# Fitting a minibinder to a hexapeptide repeat protein

A proline in a surface loop, with asparagines for neighbours, marked our site on a bacterial hexapeptide repeat protein of the transferase family. Against it lay a 64-residue minibinder with two helices. Every structure and binding outcome here was a prediction, with no affinity measurement behind it.

The target: MDHTHNDTDAGSARPPFVHPSADVEEGATLGAGTKVWHLAHVRSSAVVGDDCVIGRNVYLDANAVVGSRVKIQNNVSVYQGVTIEDEVFVGPCAVFTNDLRPRAQNPDWKITPTLVRRGASIGANATLICGIEVGEYAMIAAGSVVTKDVQPYQLVAGNPARPKGWVDETGEIVSREIERG

The starting binder: GIEDLLPDEDRRDFLAALQAAEQAMAQSYDPEQPDSSLEAMIAMYREEARFILQIYFDDFDPDQ

The predicted pose of the binder on its target:
Amino acid sequence: MDHTHNDTDAGSARPPFVHPSADVEEGATLGAGTKVWHLAHVRSSAVVGDDCVIGRNVYLDANAVVGSRVKIQNNVSVYQGVTIEDEVFVGPCAVFTNDLRPRAQNPDWKITPTLVRRGASIGANATLICGIEVGEYAMIAAGSVVTKDVQPYQLVAGNPARPKGWVDETGEIVSREIERG
Amino acid sequence: GIEDLLPDEDRRDFLAALQAAEQAMAQSYDPEQPDSSLEAMIAMYREEARFILQIYFDDFDPDQ
């Protein structure tokens, strides 16, 4: 029971919810109103903003950075080096990587970062190869394999992902032209 | 089916996108959770499939 000020403040607190089966390690940061669901694992030093939904069996690695009002659907791993800005949607079973040259026996390995800008949407089972930036409000279709930067508001699809057009902030397709001037 | 109206590379990607969406929903199914129930997963798949159709077919209107 945490009553720190005058009477009206005590009822406005929005502590994060953590399902009993989730493992939120000491040192992780969860913002107000954030919900962490079944079997999720949030490592120490991971930072999650306000009003997020962290789905079933999601793994947030040490030092993963997740903004506010983000939804990460079931069965996603967000490895160290991945930054997810506010209002991003990550569809179920989407895949991030963080090492361009993985070897089981490499003491000199290094993280290659990924940046997903505000408002972008990543479709179900999409794969994002590390070292890219996904522009604000970009949309990545389900099952896409993204190997290159995605421009703001760009719609991409396929394996490898190719431009399919442009969307607005609501995700409505507003143009199917490949180039935008 | 309608995928035959697409160029070869788009046809492959379109079918793969539908399969990827279906597989993600099947892997997310959990009868113990209402948000991951069979009904919820079917609804999510239908929404994903509609958007995939919109991507690949210019005049598709999911509300008509």
């Amino acid at each position: 029971m945490d009553h720190t000020h005058n009477d009206t403040d005590a009822g406005s607190a929005r502590p994060p919810f953590v399902h009993p089966s989730a493992d939120v390690e000491e040192g992780a940061t969860l913002g107000a109103g954030t919900k962490v669901w079944h079997l999720a694992h949030v490592r120490s030093s991971a930072v999650v903003g306000d009003d997020c939904v962290i789905g079933r069996n999601v793994y947030l690695d040490a030092n993963a950075v997740v903004g506010s009002r983000v939804k990460i659907q079931n069965n996603v791993s967000v490895y160290q080096g991945v930054t997810i800005e506010d209002e991003v949607f990550v569809g179920p079973c989407a895949v991030f990587t963080n090492d361009l040259r993985p070897r089981a026996q490499n003491p000199d390995w290094k993280i290659t970062p990924t940046l997903v800008r505000r408002g972008a949407s990543i479709g179900a089972n999409a794969t994002l190869i590390c070292g890219i930036e996904v522009g604000e409000y970009a949309m990545i279709a389900a099952g896409s394999v993204v190997t290159k930067d995605v421009q703001p508001y760009q719609l991409v699809a396929g394996n490898p992902a190719r431009p399919k057009g442009w969307v607005d902030e609501t995700g409505e397709i507003v143009s199917r032209e490949i180039e935008r001037g | 089916g309608i995928e035959d109206l697409l160029p070869d590379e788009d046809r492959r990607d379109f079918l793969a996108a539908l399969q990827a969406a279906e597989q993600a929903m099947a892997q997310s199914y959990d009868p113990e959770q209402p948000d991951s129930s069979l009904e919820a997963m079917i609804a999510m798949y239908r929404e994903e499939a509609r958007f995939i159709l919109q991507i690949y077919f210019d005049d598709f209107d999911p509300d008509q």

The binder's first helix crossed that proline, target P92. Its connecting loop reached target H38 and R56, and its second helix covered target M139 and L155. Each candidate came from the best design so far, the reference. Mutated residues always belonged to the binder, and their contact partners to the target.

## The two helices

We began with A24→M/Q27→R/F57→R. A24 had rested against target P92, C93 and N125, Q27 had made a backbone hydrogen bond to N75, and F57 had grazed R176. The candidate was predicted to bind far more weakly. No reliable bound arrangement emerged, so crowding by methionine was only a guess.

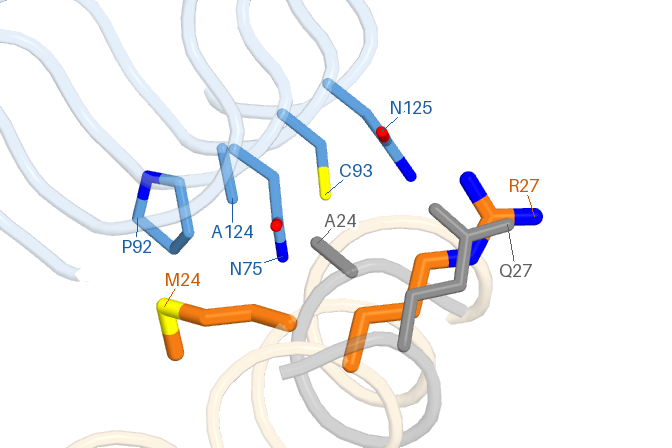
A24→M/Q27→R near target N75, P92 and C93, with old side chains gray, new ones orange and target residues blue. The close-ups each come from a single predicted structure, whose polar contacts are dashed; some don't hold up in repeat predictions, and the text doesn't count them.

Next came Q27→R/S36→T/E48→V, at residues hydrogen-bonded to target N75, N74 and the A124 backbone, respectively. Predicted binding stayed about level, and we kept the reference. R27 lay against C93, while T36 and V48 only brushed the target. Those bonds seemed dispensable, and R27 alone was unlikely to explain the previous loss.

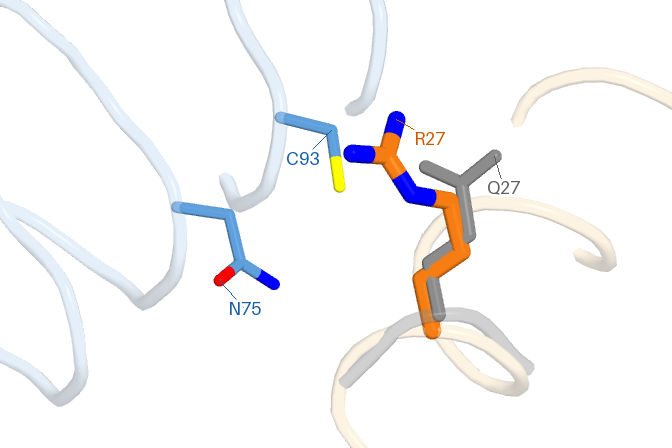
Q27→R beside target N75 and C93.

In S28→A/I42→R/D58→P, the serine had touched target N74, the isoleucine had no lasting partner, and the aspartate had formed a salt bridge with R176. This set was predicted to strengthen binding and became the reference. A28 added a backbone hydrogen bond to N74, and binder M44 reached Q73. R42 remained free of the target, and P58 touched R176 without the bridge. Alanine, which favors helices, may have seated the first helix better, though its effect was not isolated.

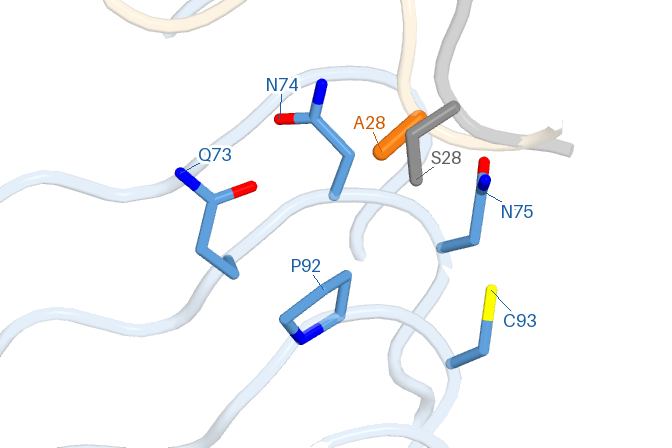
S28→A among target N74, N75 and P92.

F51→L/L53→Y replaced a phenylalanine lying on target M139, L155 and I173, and a leucine with no steady partner. The candidate was predicted to bind more tightly, so both mutations joined the reference. L51 kept M139 and L155 and exchanged I173 for A141, although binder I55 lost its backbone bond to R176. Leucine perhaps fitted this hydrophobic patch better than a rigid ring, but Y53, still off the target, could have helped indirectly.

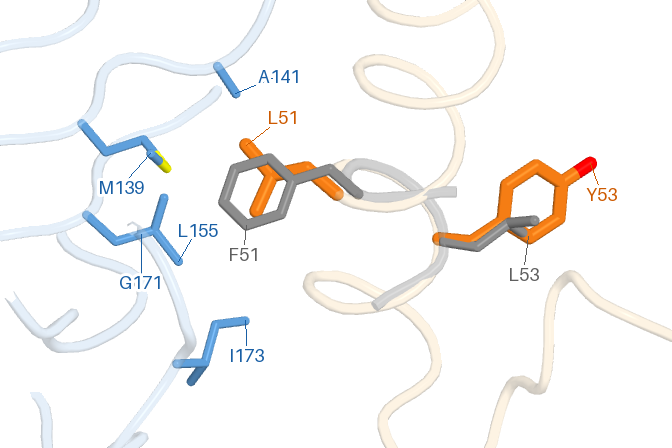
F51→L/L53→Y with target M139, A141, L155 and I173.

## The connecting loop and the proline patch

S36→T/M44→Y altered a serine bonded to target N74 and a methionine spanning Q73, F89 and P92. The prediction hardly moved, and the reference stayed. T36 lost the bond, Y44 retained F89 and P92, and binder Q33 bonded to the target's R56 backbone. An aromatic ring apparently covered this nonpolar surface adequately.

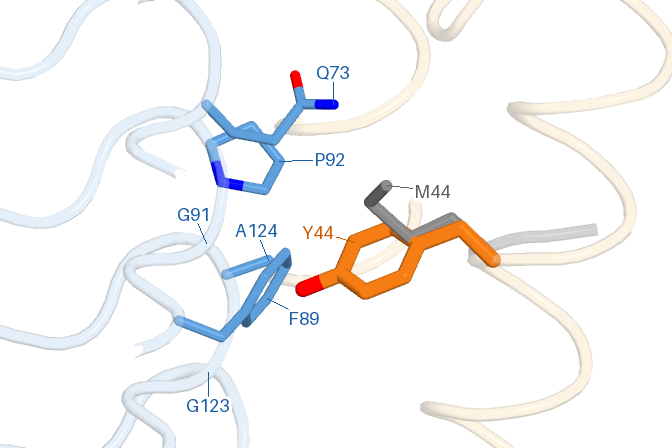
M44→Y near target Q73, F89 and P92.

Before A28→E/Q33→Y, the alanine sat against target N74 and P92, and the glutamine against W37. The pair was predicted to weaken binding. Y33 spread over target W37, V53 and G55, but E28 merely skimmed R56, and binder Q27 lost N75 and C93. A longer, charged side chain probably could not occupy alanine's place.

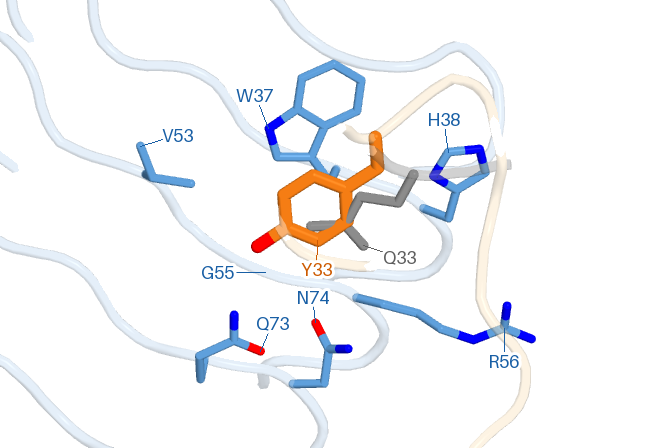
Q33→Y with target W37, V53 and G55.

A24→L/E32→L changed an alanine now surrounded by target P92, C93, A124 and N125, and a glutamate just reaching H38. Much weaker binding was predicted. L32 settled on H38, but L24 kept only P92 and A124, and binder M25 came off P92. The leucine at 24 may have propped the helix away.

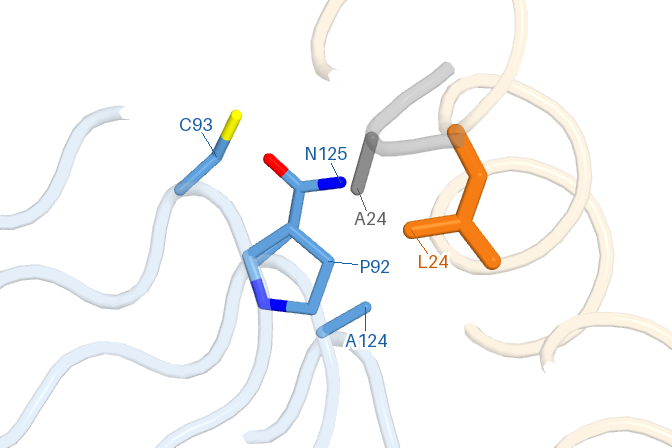
A24→L among target P92, C93, A124 and N125.

For Q33→M/L51→I, the existing partners were target W37 for glutamine, and M139, A141 and L155 for leucine. Predicted binding was essentially unchanged, and neither mutation was kept. M33 added target G55, I51 held only M139, and binder E47 neared the like-charged target E172. Gains and losses may have cancelled.

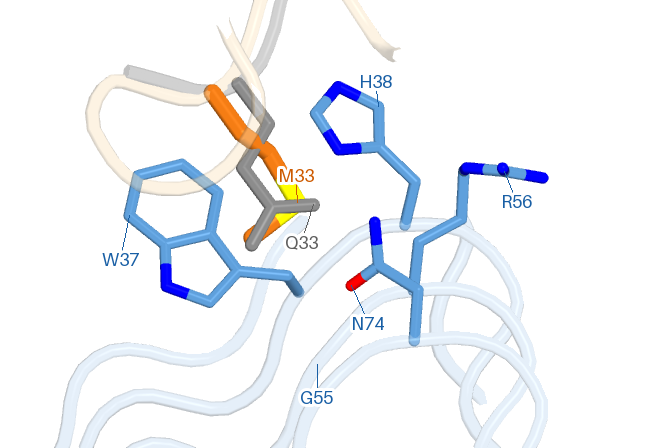
Q33→M beside target W37 and G55.

A24→V/A28→I/Y56→W enlarged both alanines flanking target P92 and a tyrosine resting on K164. This was predicted to weaken binding greatly. V24 and I28 kept their partners, and W56 added A157, yet binder Q27 and S36 lost their hydrogen bonds to N75 and N74. The branched side chains plausibly stayed in contact by displacing their neighbours.

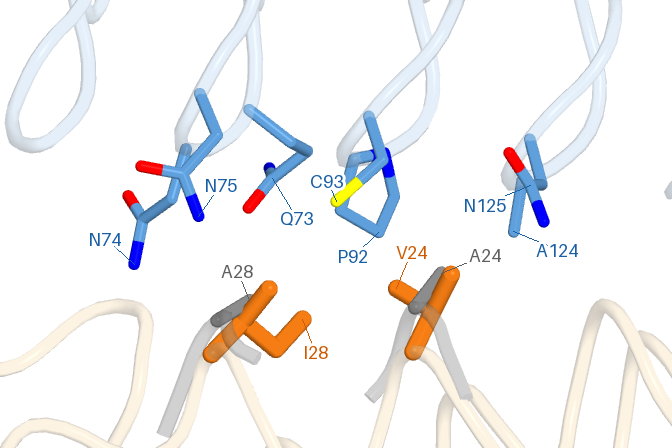
A24→V/A28→I with target N74, N75, P92 and N125.

A24→L/E32→A/Q33→W involved the alanine on target P92 and loop residues by H38 and W37. The candidate was predicted to bind far more weakly. W33 covered target W37, G55 and R56, while A32 had no steady partner. L24 lost C93 and N125, and the backbone bonds of binder Q27 and A28 disappeared. Extra loop contact apparently could not make up for an unseated helix.

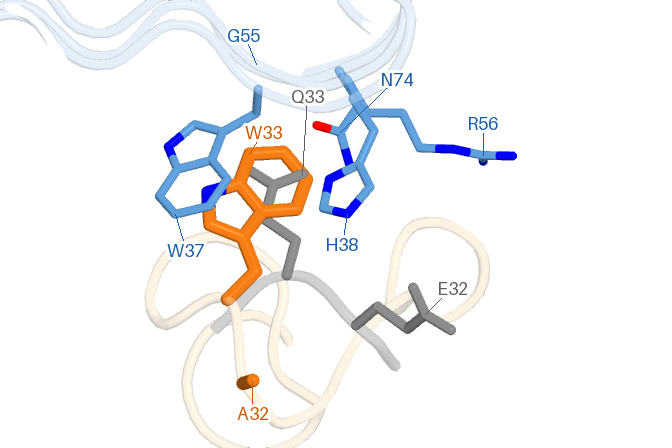
E32→A/Q33→W near target W37, H38, G55 and R56.

## The basic edge and the surface around target A124

In D13→E/Q27→K/I55→L, the aspartate had touched target G158, the glutamine N75 and C93, and the isoleucine L155, A157 and K164. Binding was predicted to weaken. E13 formed salt bridges with R162 and K164, and K27 kept its partners, but L55 lost A157, and binder D10 and Y56 lost their hold on K164. The new bridges may have come at the expense of existing contacts.

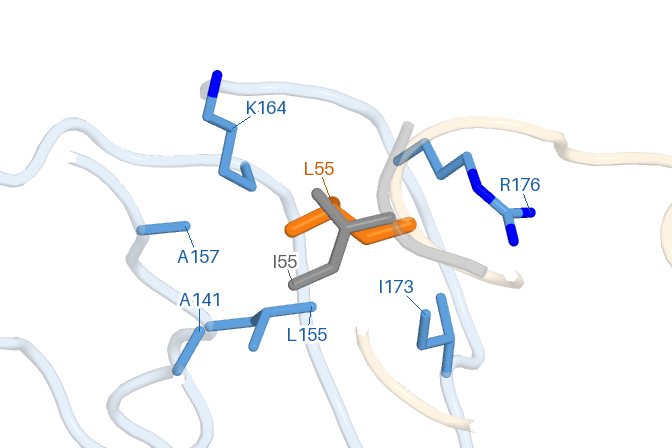
I55→L with target L155, A157 and K164.

A21→E/E32→M replaced residues lightly touching the target, the first at A124 and A142, the second at H38. This candidate was predicted to bind more weakly. The new contacts remained faint, and binder L51 lost A141. A carboxylate beside nonpolar alanines could have been costly, but the contacts offered no clear explanation.

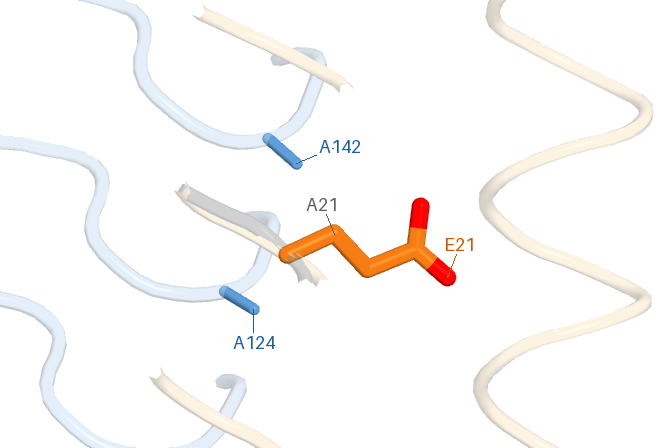
A21→E beside target A124 and A142.

A24→Y/A28→F/D35→E put rings in place of the alanines on target P92 and lengthened an aspartate whose backbone bonded to Q73. Predicted binding weakened sharply. Y24 kept only P92 and A124, F28 scarcely reached the target, and E35 lost steady contact. Binder M25, Q27 and D30 also lost interactions, suggesting too little room for the rings.

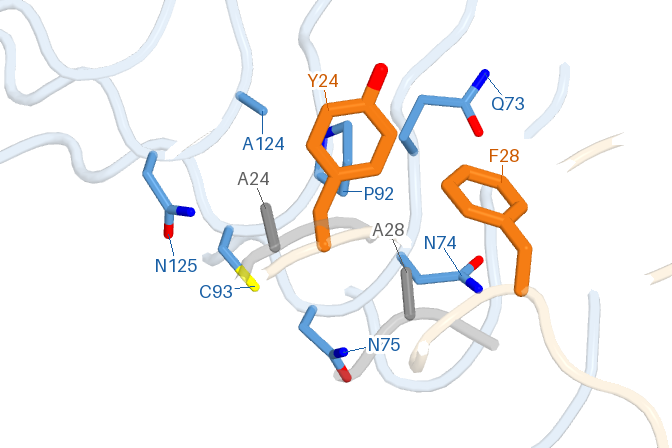
A24→Y/A28→F near target N74, P92 and A124.

A24→Q/E32→N brought amides to the alanine site between target P92 and N125 and the glutamate site by H38. The pair was predicted to weaken binding. N32 stayed peripheral, Q24 lost C93 and N125, and binder M25 left P92. Even a flexible, polar side chain seemed too large at 24.

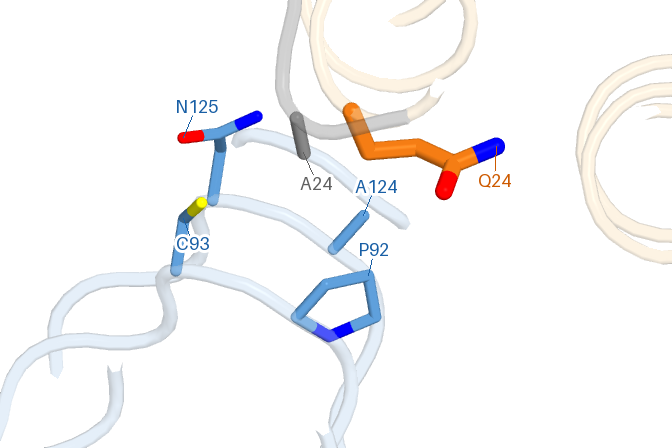
A24→Q among target P92, C93, A124 and N125.

## The asparagine loops and nearby hydrophobic surfaces

Q27→R/M44→Y changed the glutamine at target N75 and C93 and the methionine on Q73, F89 and P92. The candidate was predicted to bind about as tightly as the reference, which we retained. R27 preserved its contacts, and Y44 kept F89 and P92. Position 27 probably tolerated the change because its hydrogen bond used the backbone.

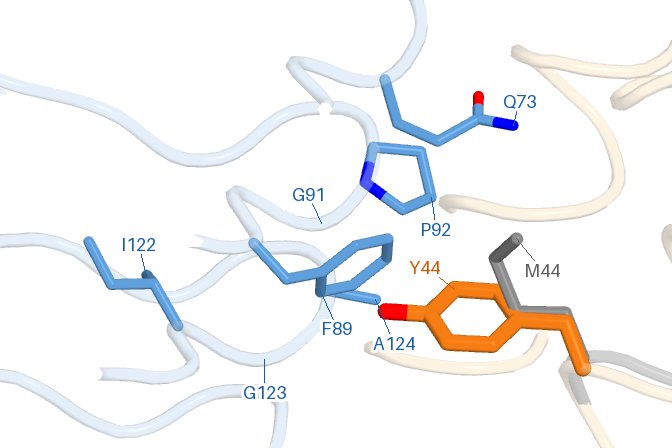
M44→Y with target Q73, F89 and P92.

With A28→I/Q33→K, we replaced the alanine against target N74 and P92 and the glutamine on W37. A large loss of binding was predicted. I28 held only P92, K33 found no steady partner, and binder Q27 and S36 lost their asparagine bonds. Bulk at 28 was again a likely cause, though lysine may have contributed.

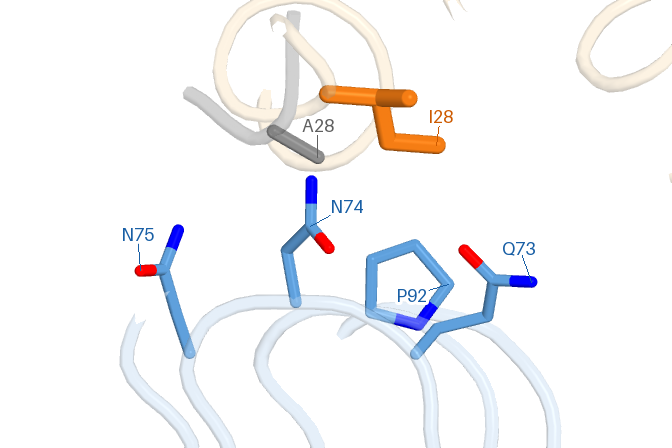
A28→I beside target N74, N75 and P92.

A28→Y/S36→Q/L51→I altered residues bonded to target N74, plus the leucine on M139, A141 and L155. Together they were predicted to weaken binding severely. Y28 and Q36 still bonded to N74, and Q36 added Q73, but binder A24 lost C93 and N125, and I51 kept only M139. Tyrosine may have shifted the helix.

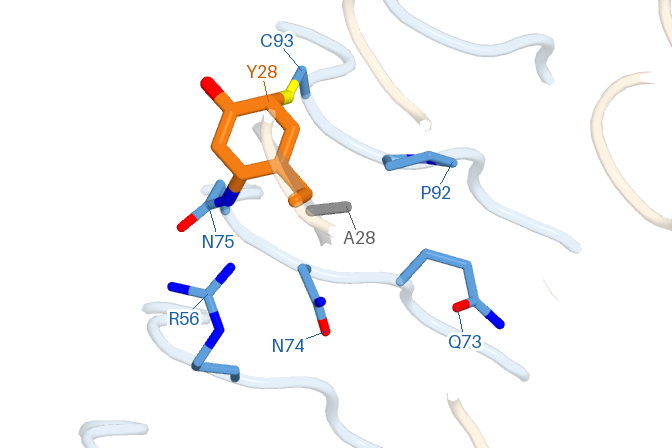
A28→Y near target N74, N75 and C93.

A24→Q/L51→N made polar both the alanine on target P92 and the leucine in the M139 patch. The candidate was predicted to bind much more weakly. Q24 again lost C93 and N125, and N51 hardly reached M139. The drop exceeded that of the earlier Q24 candidate, consistent with an added cost for giving up hydrophobic packing.

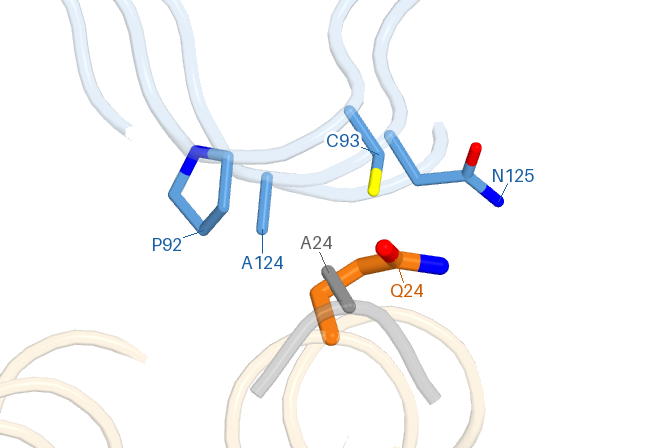
A24→Q with target P92, C93, A124 and N125.

## The whole interface

The best design overall was the fourth candidate, carrying S28→A/I42→R/F51→L/L53→Y/D58→P. It was predicted to bind more tightly than the start, with a confidently modelled interface.

Its sequence: GIEDLLPDEDRRDFLAALQAAEQAMAQAYDPEQPDSSLEAMRAMYREEARLIYQIYFPDFDPDQ

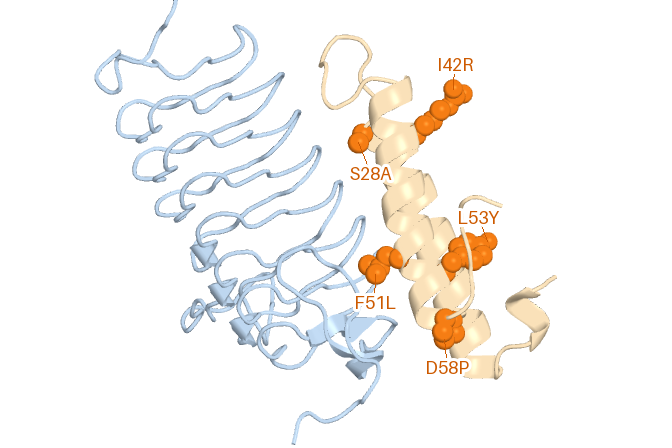
The final complex, with the target pale blue, the binder pale orange and side chains differing from the start as orange spheres.

So what did this target want? The predictions favored alanines at binder positions 24 and 28, apparently letting the first helix lie close over target P92, with backbone bonds to N74, N75 and N125. On the second helix they favored hydrophobic side chains: leucine at 51, with isoleucine tolerated in one combination, methionine or tyrosine at 44, and the original isoleucine at 55. Acidic binder residues E9, D10 and D30 paired with target R162, K164 and R56, while positions 27, 33 and 36 allowed some variety.

The clearest thing to avoid was bulk at 24 or 28: every candidate enlarging either alanine was predicted to bind more weakly, although each carried other mutations too. On thinner evidence, the predictions also disfavored glutamate at 21, a polar residue at 51, and new salt bridges that displaced existing contacts.